# Fitting a nanobody to an SCP2 domain, one side chain at a time

How do you bind a patch of greasy helical side chains that has serines, a glutamate and loop backbone right beside it? A binder has to cover the nonpolar surface without taking water away from polar groups and leaving them unpaired. That is the problem posed by this site on an SCP2 domain-containing protein from unclassified Theionarchaea.

Target sequence: MEKEMLADTLMETFKERLNALADINKGWNKKIQFCLDDINIGYVIQFKEDGTVGHVDKKSLEKGKVLPADVTVHLTVDVMDRIMKKEIHPVMAMTQGLLQVEGELSALSRLLPVIT

Starting nanobody: ELQLVESGGGLVQAGGSLTVSCAASGDISNIFIMGWSRQAPGKERELVAEILFNGKTGYADTVKGRFTISRDNAKNTLYLQMNSLKPEDTAMYYCAAMQLSGYYIDTEHWGQGTQVTVSG

Backbone model:
């Protein structure tokens, strides 16, 4: 599916950028889930003690369900694509209700630098 | 520079209530997240509650249903209302804030802390 292929690509790019920033994430050891609500797929990223992230776990979600995580980010594939292209700032996306975050909100400090 | 000053700590009986406050002053622009953390003697500092710029809140499981975080933007003051206090809530409570600069959290700012002691 075209949207799913784009989502997979966006998540791999996000992972690569997170690993370029591994030093600032040392010791954090949290789990983040990205729920792409338009395709019902959850992508789970586990931060390691050294600040790196490994494999991105991908799973189809049952309606109304999320996977266990310390923080969950809800958005659509299109919104993520626009954010990664700097077409909309994540703060503006949250203000417009296009991006919602549940759980440990301070995790956003680790995710925002990835966009730059 | 952003400055954070906590107040309102004290001694309270188990089952009681207490509100701690954090006054923000100086450069208060672009505050993205504010929150409360606590540290008991011999333990690591732990997150208690957070509030995002848009009012979204988050809580540690150990305090859900008992503690409420809120912010008064007119007074630039963060609050933590603590109800049904337990001896294990005894800790130094720290206010923290993160300011955005573009896509970065510029620095994490902390207050000096206020002691909450729950007896019984």

All structures and binding effects here are model predictions, so experiments might tell a different story. Residues are numbered sequentially along each chain, not by an antibody scheme. Each variant makes one change to the template, meaning the best design so far, and is compared with it.

## F32L

In the nanobody's CDR1, Phe32 lies against a hydrophobic cluster formed by target Val91, Met94, Leu108 and Leu112. With leucine there, the variant is predicted to bind far worse, and the starting design remains the template. No reliable pose emerges. Leucine is still nonpolar, so the likely loss is the reach and broad face of the ring.

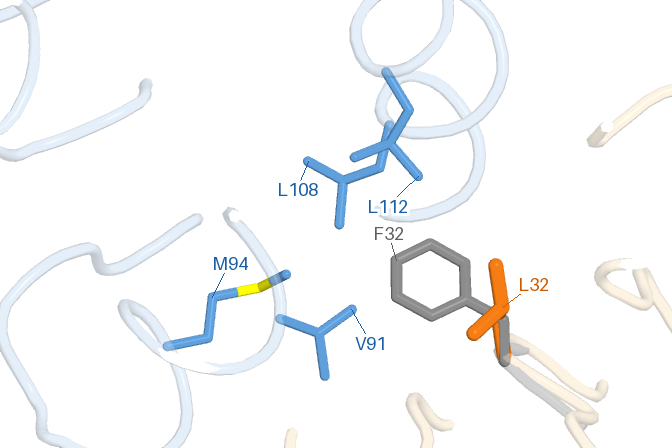
F32L laid onto the earlier pose, with the old side chain gray, the new one orange, and target Val91, Met94, Leu108 and Leu112 blue. Dashes in these pictures mark polar contacts in a single prediction; the text follows the consensus of the predictions, so the two can differ.

## L100K

Leu100 in CDR3 only grazes target Val91 and Leu112. The lysine variant is predicted to bind much worse and cannot be placed with confidence. Even a light contact can have a nonpolar environment, where a charged amine may be costly to accommodate.

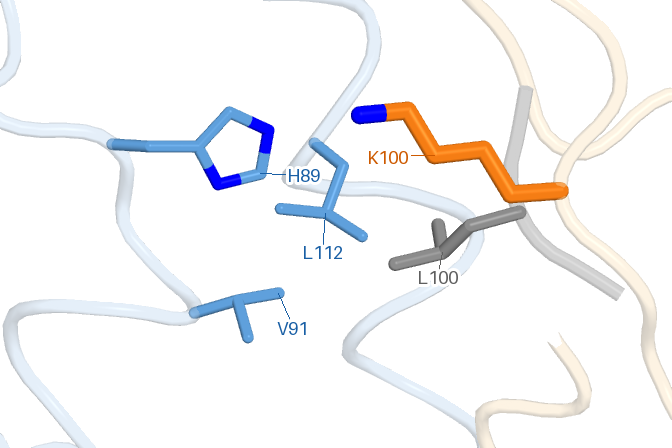
L100K overlaid on the earlier pose, near target His89, Val91 and Leu112.

## I105V

Ile105 in CDR3 rests on target Ser109, and valine shortens it by one carbon. This variant is predicted to bind better and becomes the template. Val105 still rests on Ser109, so the contacts do not explain the gain. Perhaps the smaller branched side chain fits more easily against the helix.

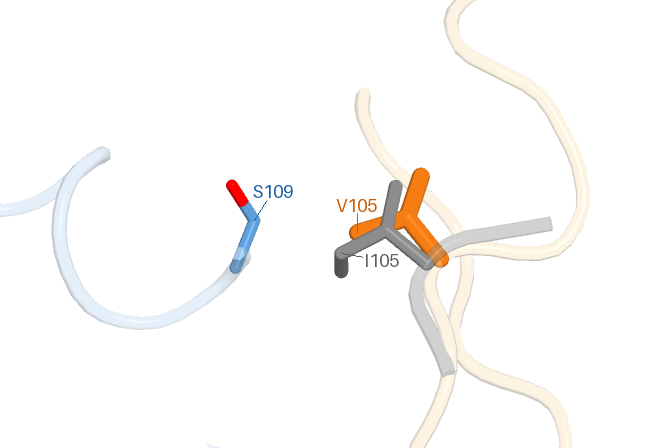
I105V beside target Ser109.

## Y104K

The binder's Tyr104, also in CDR3, sits against target Pro113 and Thr116 and hydrogen-bonds to the latter. Changing it to lysine makes predicted binding far worse, with no trustworthy pose. Lysine can donate hydrogen bonds, but its flexible, charged chain is probably a poor substitute for a flat ring against proline.

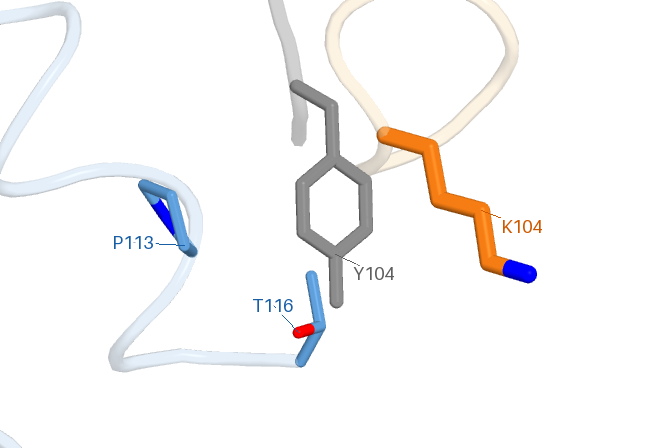
Y104K with target Pro113 and Thr116.

## F53Y

Phe53 in CDR2 covers target Val91 and Met94. Tyrosine adds just a hydroxyl to its ring. The variant is predicted to bind much worse, and its placement is uncertain. A plausible reason is that the hydroxyl crowds the nonpolar patch or loses its water without finding a partner.

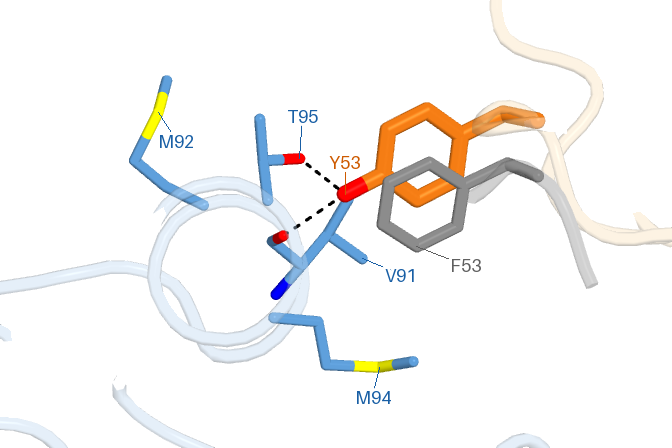
F53Y with target Val91, Met92, Met94 and Thr95.

## F32L with Val105 present

The Phe32-to-leucine change now goes into the template carrying I105V, where the ring still contacts target Val91, Met94, Leu108 and Leu112. Predicted binding is again far worse, without a dependable pose. Seeing this in both backgrounds strengthens the inference that leucine cannot fill the ring's place.

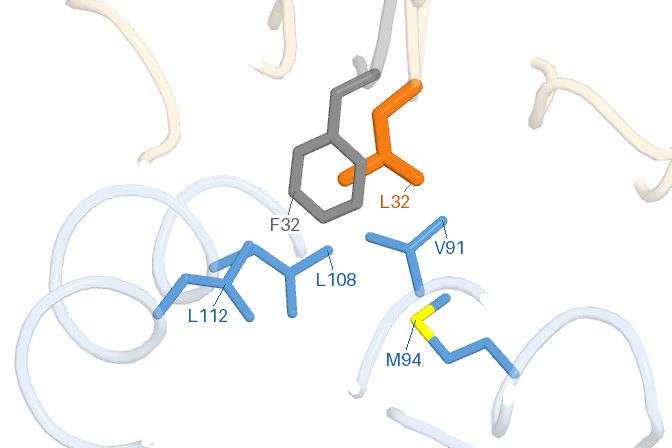
F32L among target Val91, Met94, Leu108 and Leu112.

## K56A

Lys56 in CDR2 lies against target Glu102 and Leu105, forming a salt bridge with the glutamate. Cut back to alanine, it gives a variant predicted to bind about as well as the template, which stays unchanged. Ala56 merely brushes target Val101 and Leu105. The salt bridge apparently offers little net benefit, as is common when water competes for both charges.

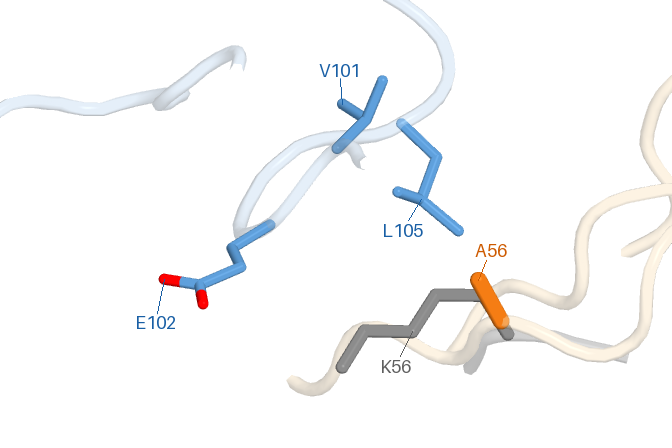
K56A near target Val101, Glu102 and Leu105.

## F32I

Here isoleucine replaces the binder's Phe32 over target Val91, Met94, Leu108 and Leu112. The result is predicted to bind far worse and has no convincing pose. Leucine and isoleucine branch differently yet fare alike, suggesting that the position needs the size or flatness of phenylalanine as well as its hydrophobicity.

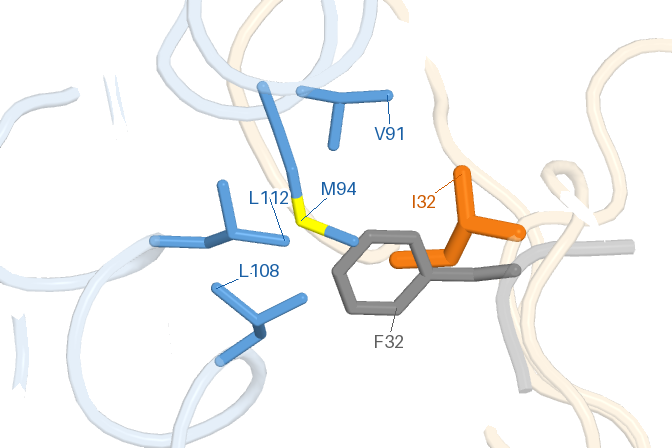
F32I facing target Val91, Met94, Leu108 and Leu112.

## N54D

Asn54 in CDR2 makes only glancing contact with target Met94. Aspartate has nearly the same shape and carries a negative charge. This variant is predicted to bind much worse, with no reliable placement. So faint a contact does not explain the loss, though charge beside a nonpolar patch, or the removal of a hydrogen-bond donor from the loop, could contribute.

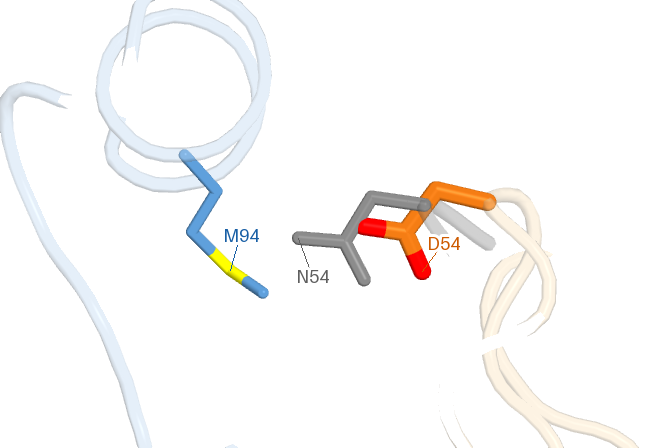
N54D next to target Met94.

## Y103H

Tyr103 in CDR3 spreads across target His89, Pro90, Leu112, Ile115 and Thr116. With histidine in its place, modelled binding is far worse and the pose is uncertain. The smaller, more polar ring probably cannot span these two stretches of the target as tyrosine does.

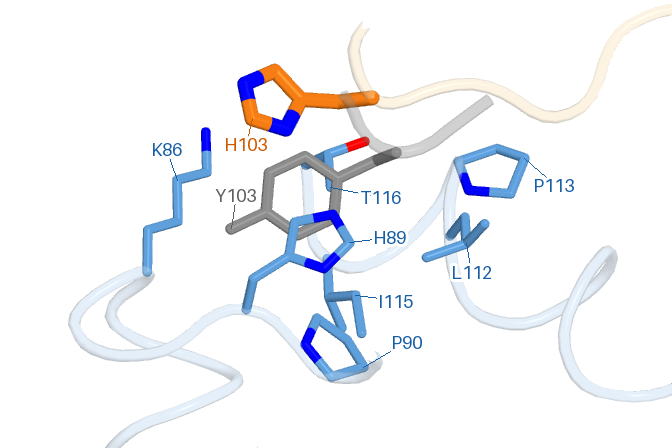
Y103H with target Lys86, His89, Pro90, Leu112, Pro113, Ile115 and Thr116.

## Y104G

Glycine removes the whole side chain of the binder's Tyr104, which touches target Pro113 and hydrogen-bonds to Thr116. The variant is predicted to bind far worse, and no credible pose is found. Together with the lysine result, this points to the loss of tyrosine's contacts. Glycine may also loosen CDR3.

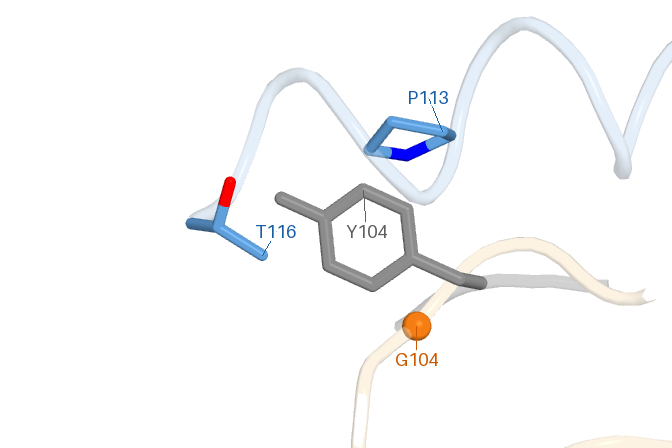
Y104G laid onto the earlier pose, with target Pro113 and Thr116.

## L52W

Leu52 in CDR2 meets target Leu108, one aliphatic side chain against another. Enlarging it to tryptophan gives much worse predicted binding and leaves the complex poorly defined. The likeliest explanation is that the rigid indole needs more room than this spot offers.

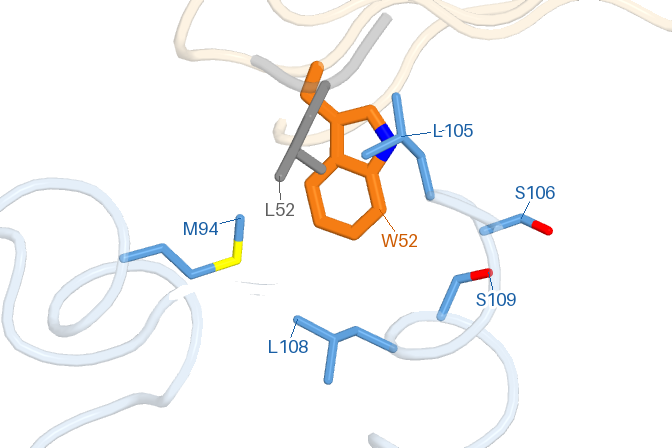
L52W amid target Met94, Leu105, Ser106, Leu108 and Ser109.

## G58Y

Gly58 in CDR2 has only marginal contact with target Gly103 and Leu105. With tyrosine here, the nanobody is predicted to bind better, so G58Y joins I105V in the template. Tyr58 lies against target Gly103, Glu104 and Leu105, where a loop runs into a helix. The ring seems to fill vacant space, and tyrosine suits a surface that mixes polar backbone with a nonpolar side chain.

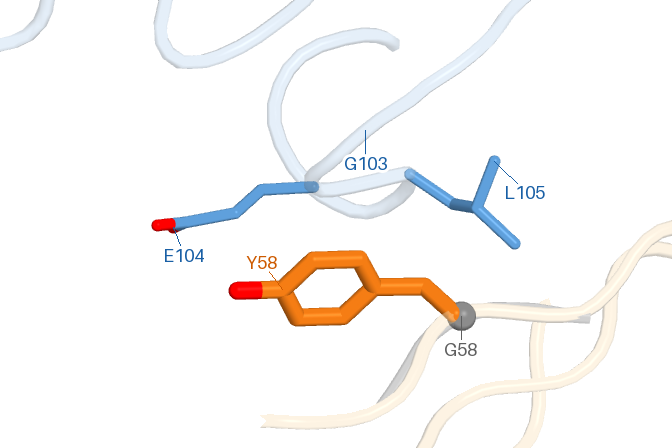
G58Y alongside target Gly103, Glu104 and Leu105.

## L52K

This change puts lysine in place of the binder's Leu52, which still leans on target Leu108. The variant is predicted to bind far worse and yields no dependable pose. Burying a charge against leucine is probably the cost. Read alongside tryptophan, it suggests that this position needs both modest size and nonpolar character.

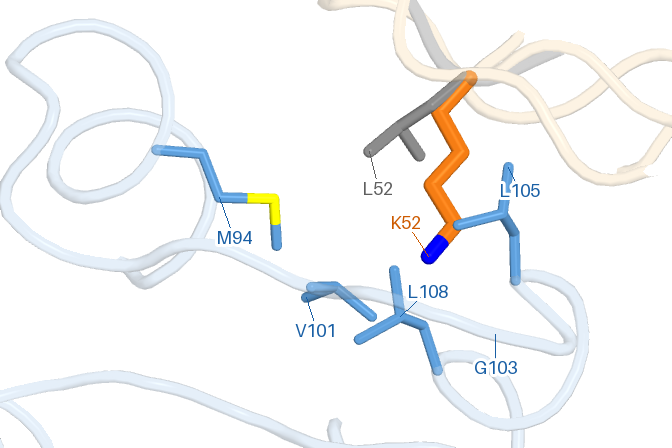
L52K overlaid on the earlier pose, with target Met94, Val101, Gly103, Leu105 and Leu108.

## K56T

In the current template, Lys56 contacts target Glu102 and keeps its salt bridge. The threonine variant is predicted to bind better, and K56T is carried forward. Thr56 only skims target Val101 and Leu105, much as alanine does, so contacts do not account for the improvement.

Since alanine makes no clear difference, removing lysine may not be the whole story. Threonine's branched side chain might steady the local backbone. However, only threonine is tested with Tyr58 present, so the background could also matter.

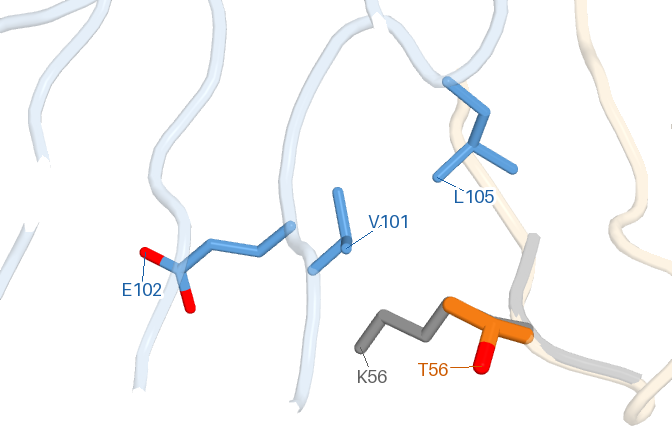
K56T near target Val101, Glu102 and Leu105.

## Y104G with Thr56 and Tyr58 present

Glycine again replaces the binder's Tyr104, which retains its contact with target Pro113 and its hydrogen bond to Thr116. Predicted binding is far worse, and the template keeps tyrosine. This time there is a pose to inspect: Gly104 scarcely reaches target His89, Leu112 and Thr116, while the binder's Ile33 gains a contact with target Leu108. Neither that contact nor the CDR2 changes appear to make up for the missing ring.

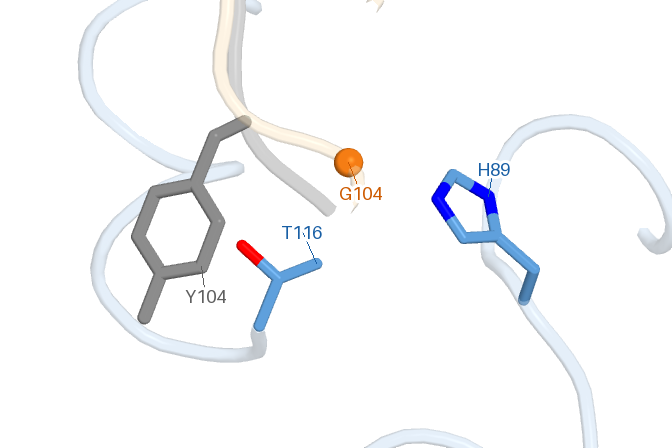
Y104G with the old binder laid onto the new pose, showing target His89 and Thr116.

## I105V, G58Y and K56T together

The best design overall carries these three changes. It is predicted to bind far better than the starting nanobody, and its interface is modelled with confidence.

Final sequence: ELQLVESGGGLVQAGGSLTVSCAASGDISNIFIMGWSRQAPGKERELVAEILFNGTTYYADTVKGRFTISRDNAKNTLYLQMNSLKPEDTAMYYCAAMQLSGYYVDTEHWGQGTQVTVSG

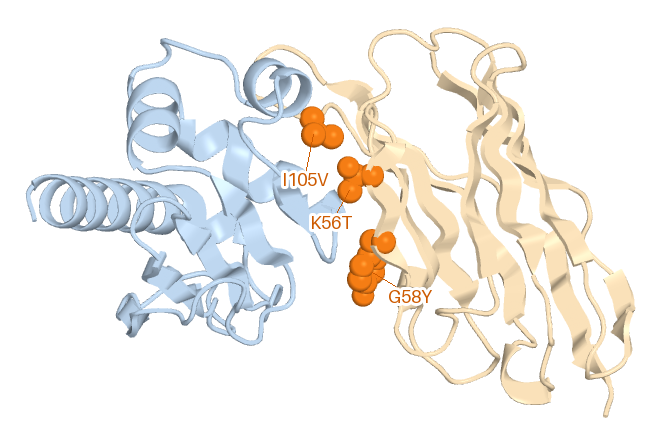
The whole final complex, with the target pale blue, the binder pale orange, and the side chains from K56T, G58Y and I105V as orange spheres.

## What this target wants from a binder

The predictions favor aromatic side chains over the target's nonpolar helical surface. In the final model, the binder's Phe32 covers target Leu108 and Leu112, and its Phe53 covers Val91 and Met94. From CDR3, Tyr103 spans target His89, Pro90, Ile115 and Thr116, while Tyr104 lies on Pro113 and hydrogen-bonds to Thr116. Binder position 52 favors a medium-sized nonpolar residue against target Leu108.

Polar contacts accompany this packing. The binder's Glu50 hydrogen-bonds to the backbone of target Leu105 and Ser106 and to the Ser106 side chain, and its Gly102 backbone bonds to target His89. Neither position is varied, so their importance is untested.

The predicted gains come from tyrosine at binder position 58, against the target's loop, and from compact branched residues: threonine at 56 and valine at 105. The salt bridge to target Glu102 appears dispensable. On the binder, the predictions argue against replacing the rings at 32, 103 and 104 with smaller or non-aromatic groups, adding a hydroxyl at 53, putting tryptophan at 52, or introducing charge at 52, 54 or 100, even where the original residue hardly meets the target.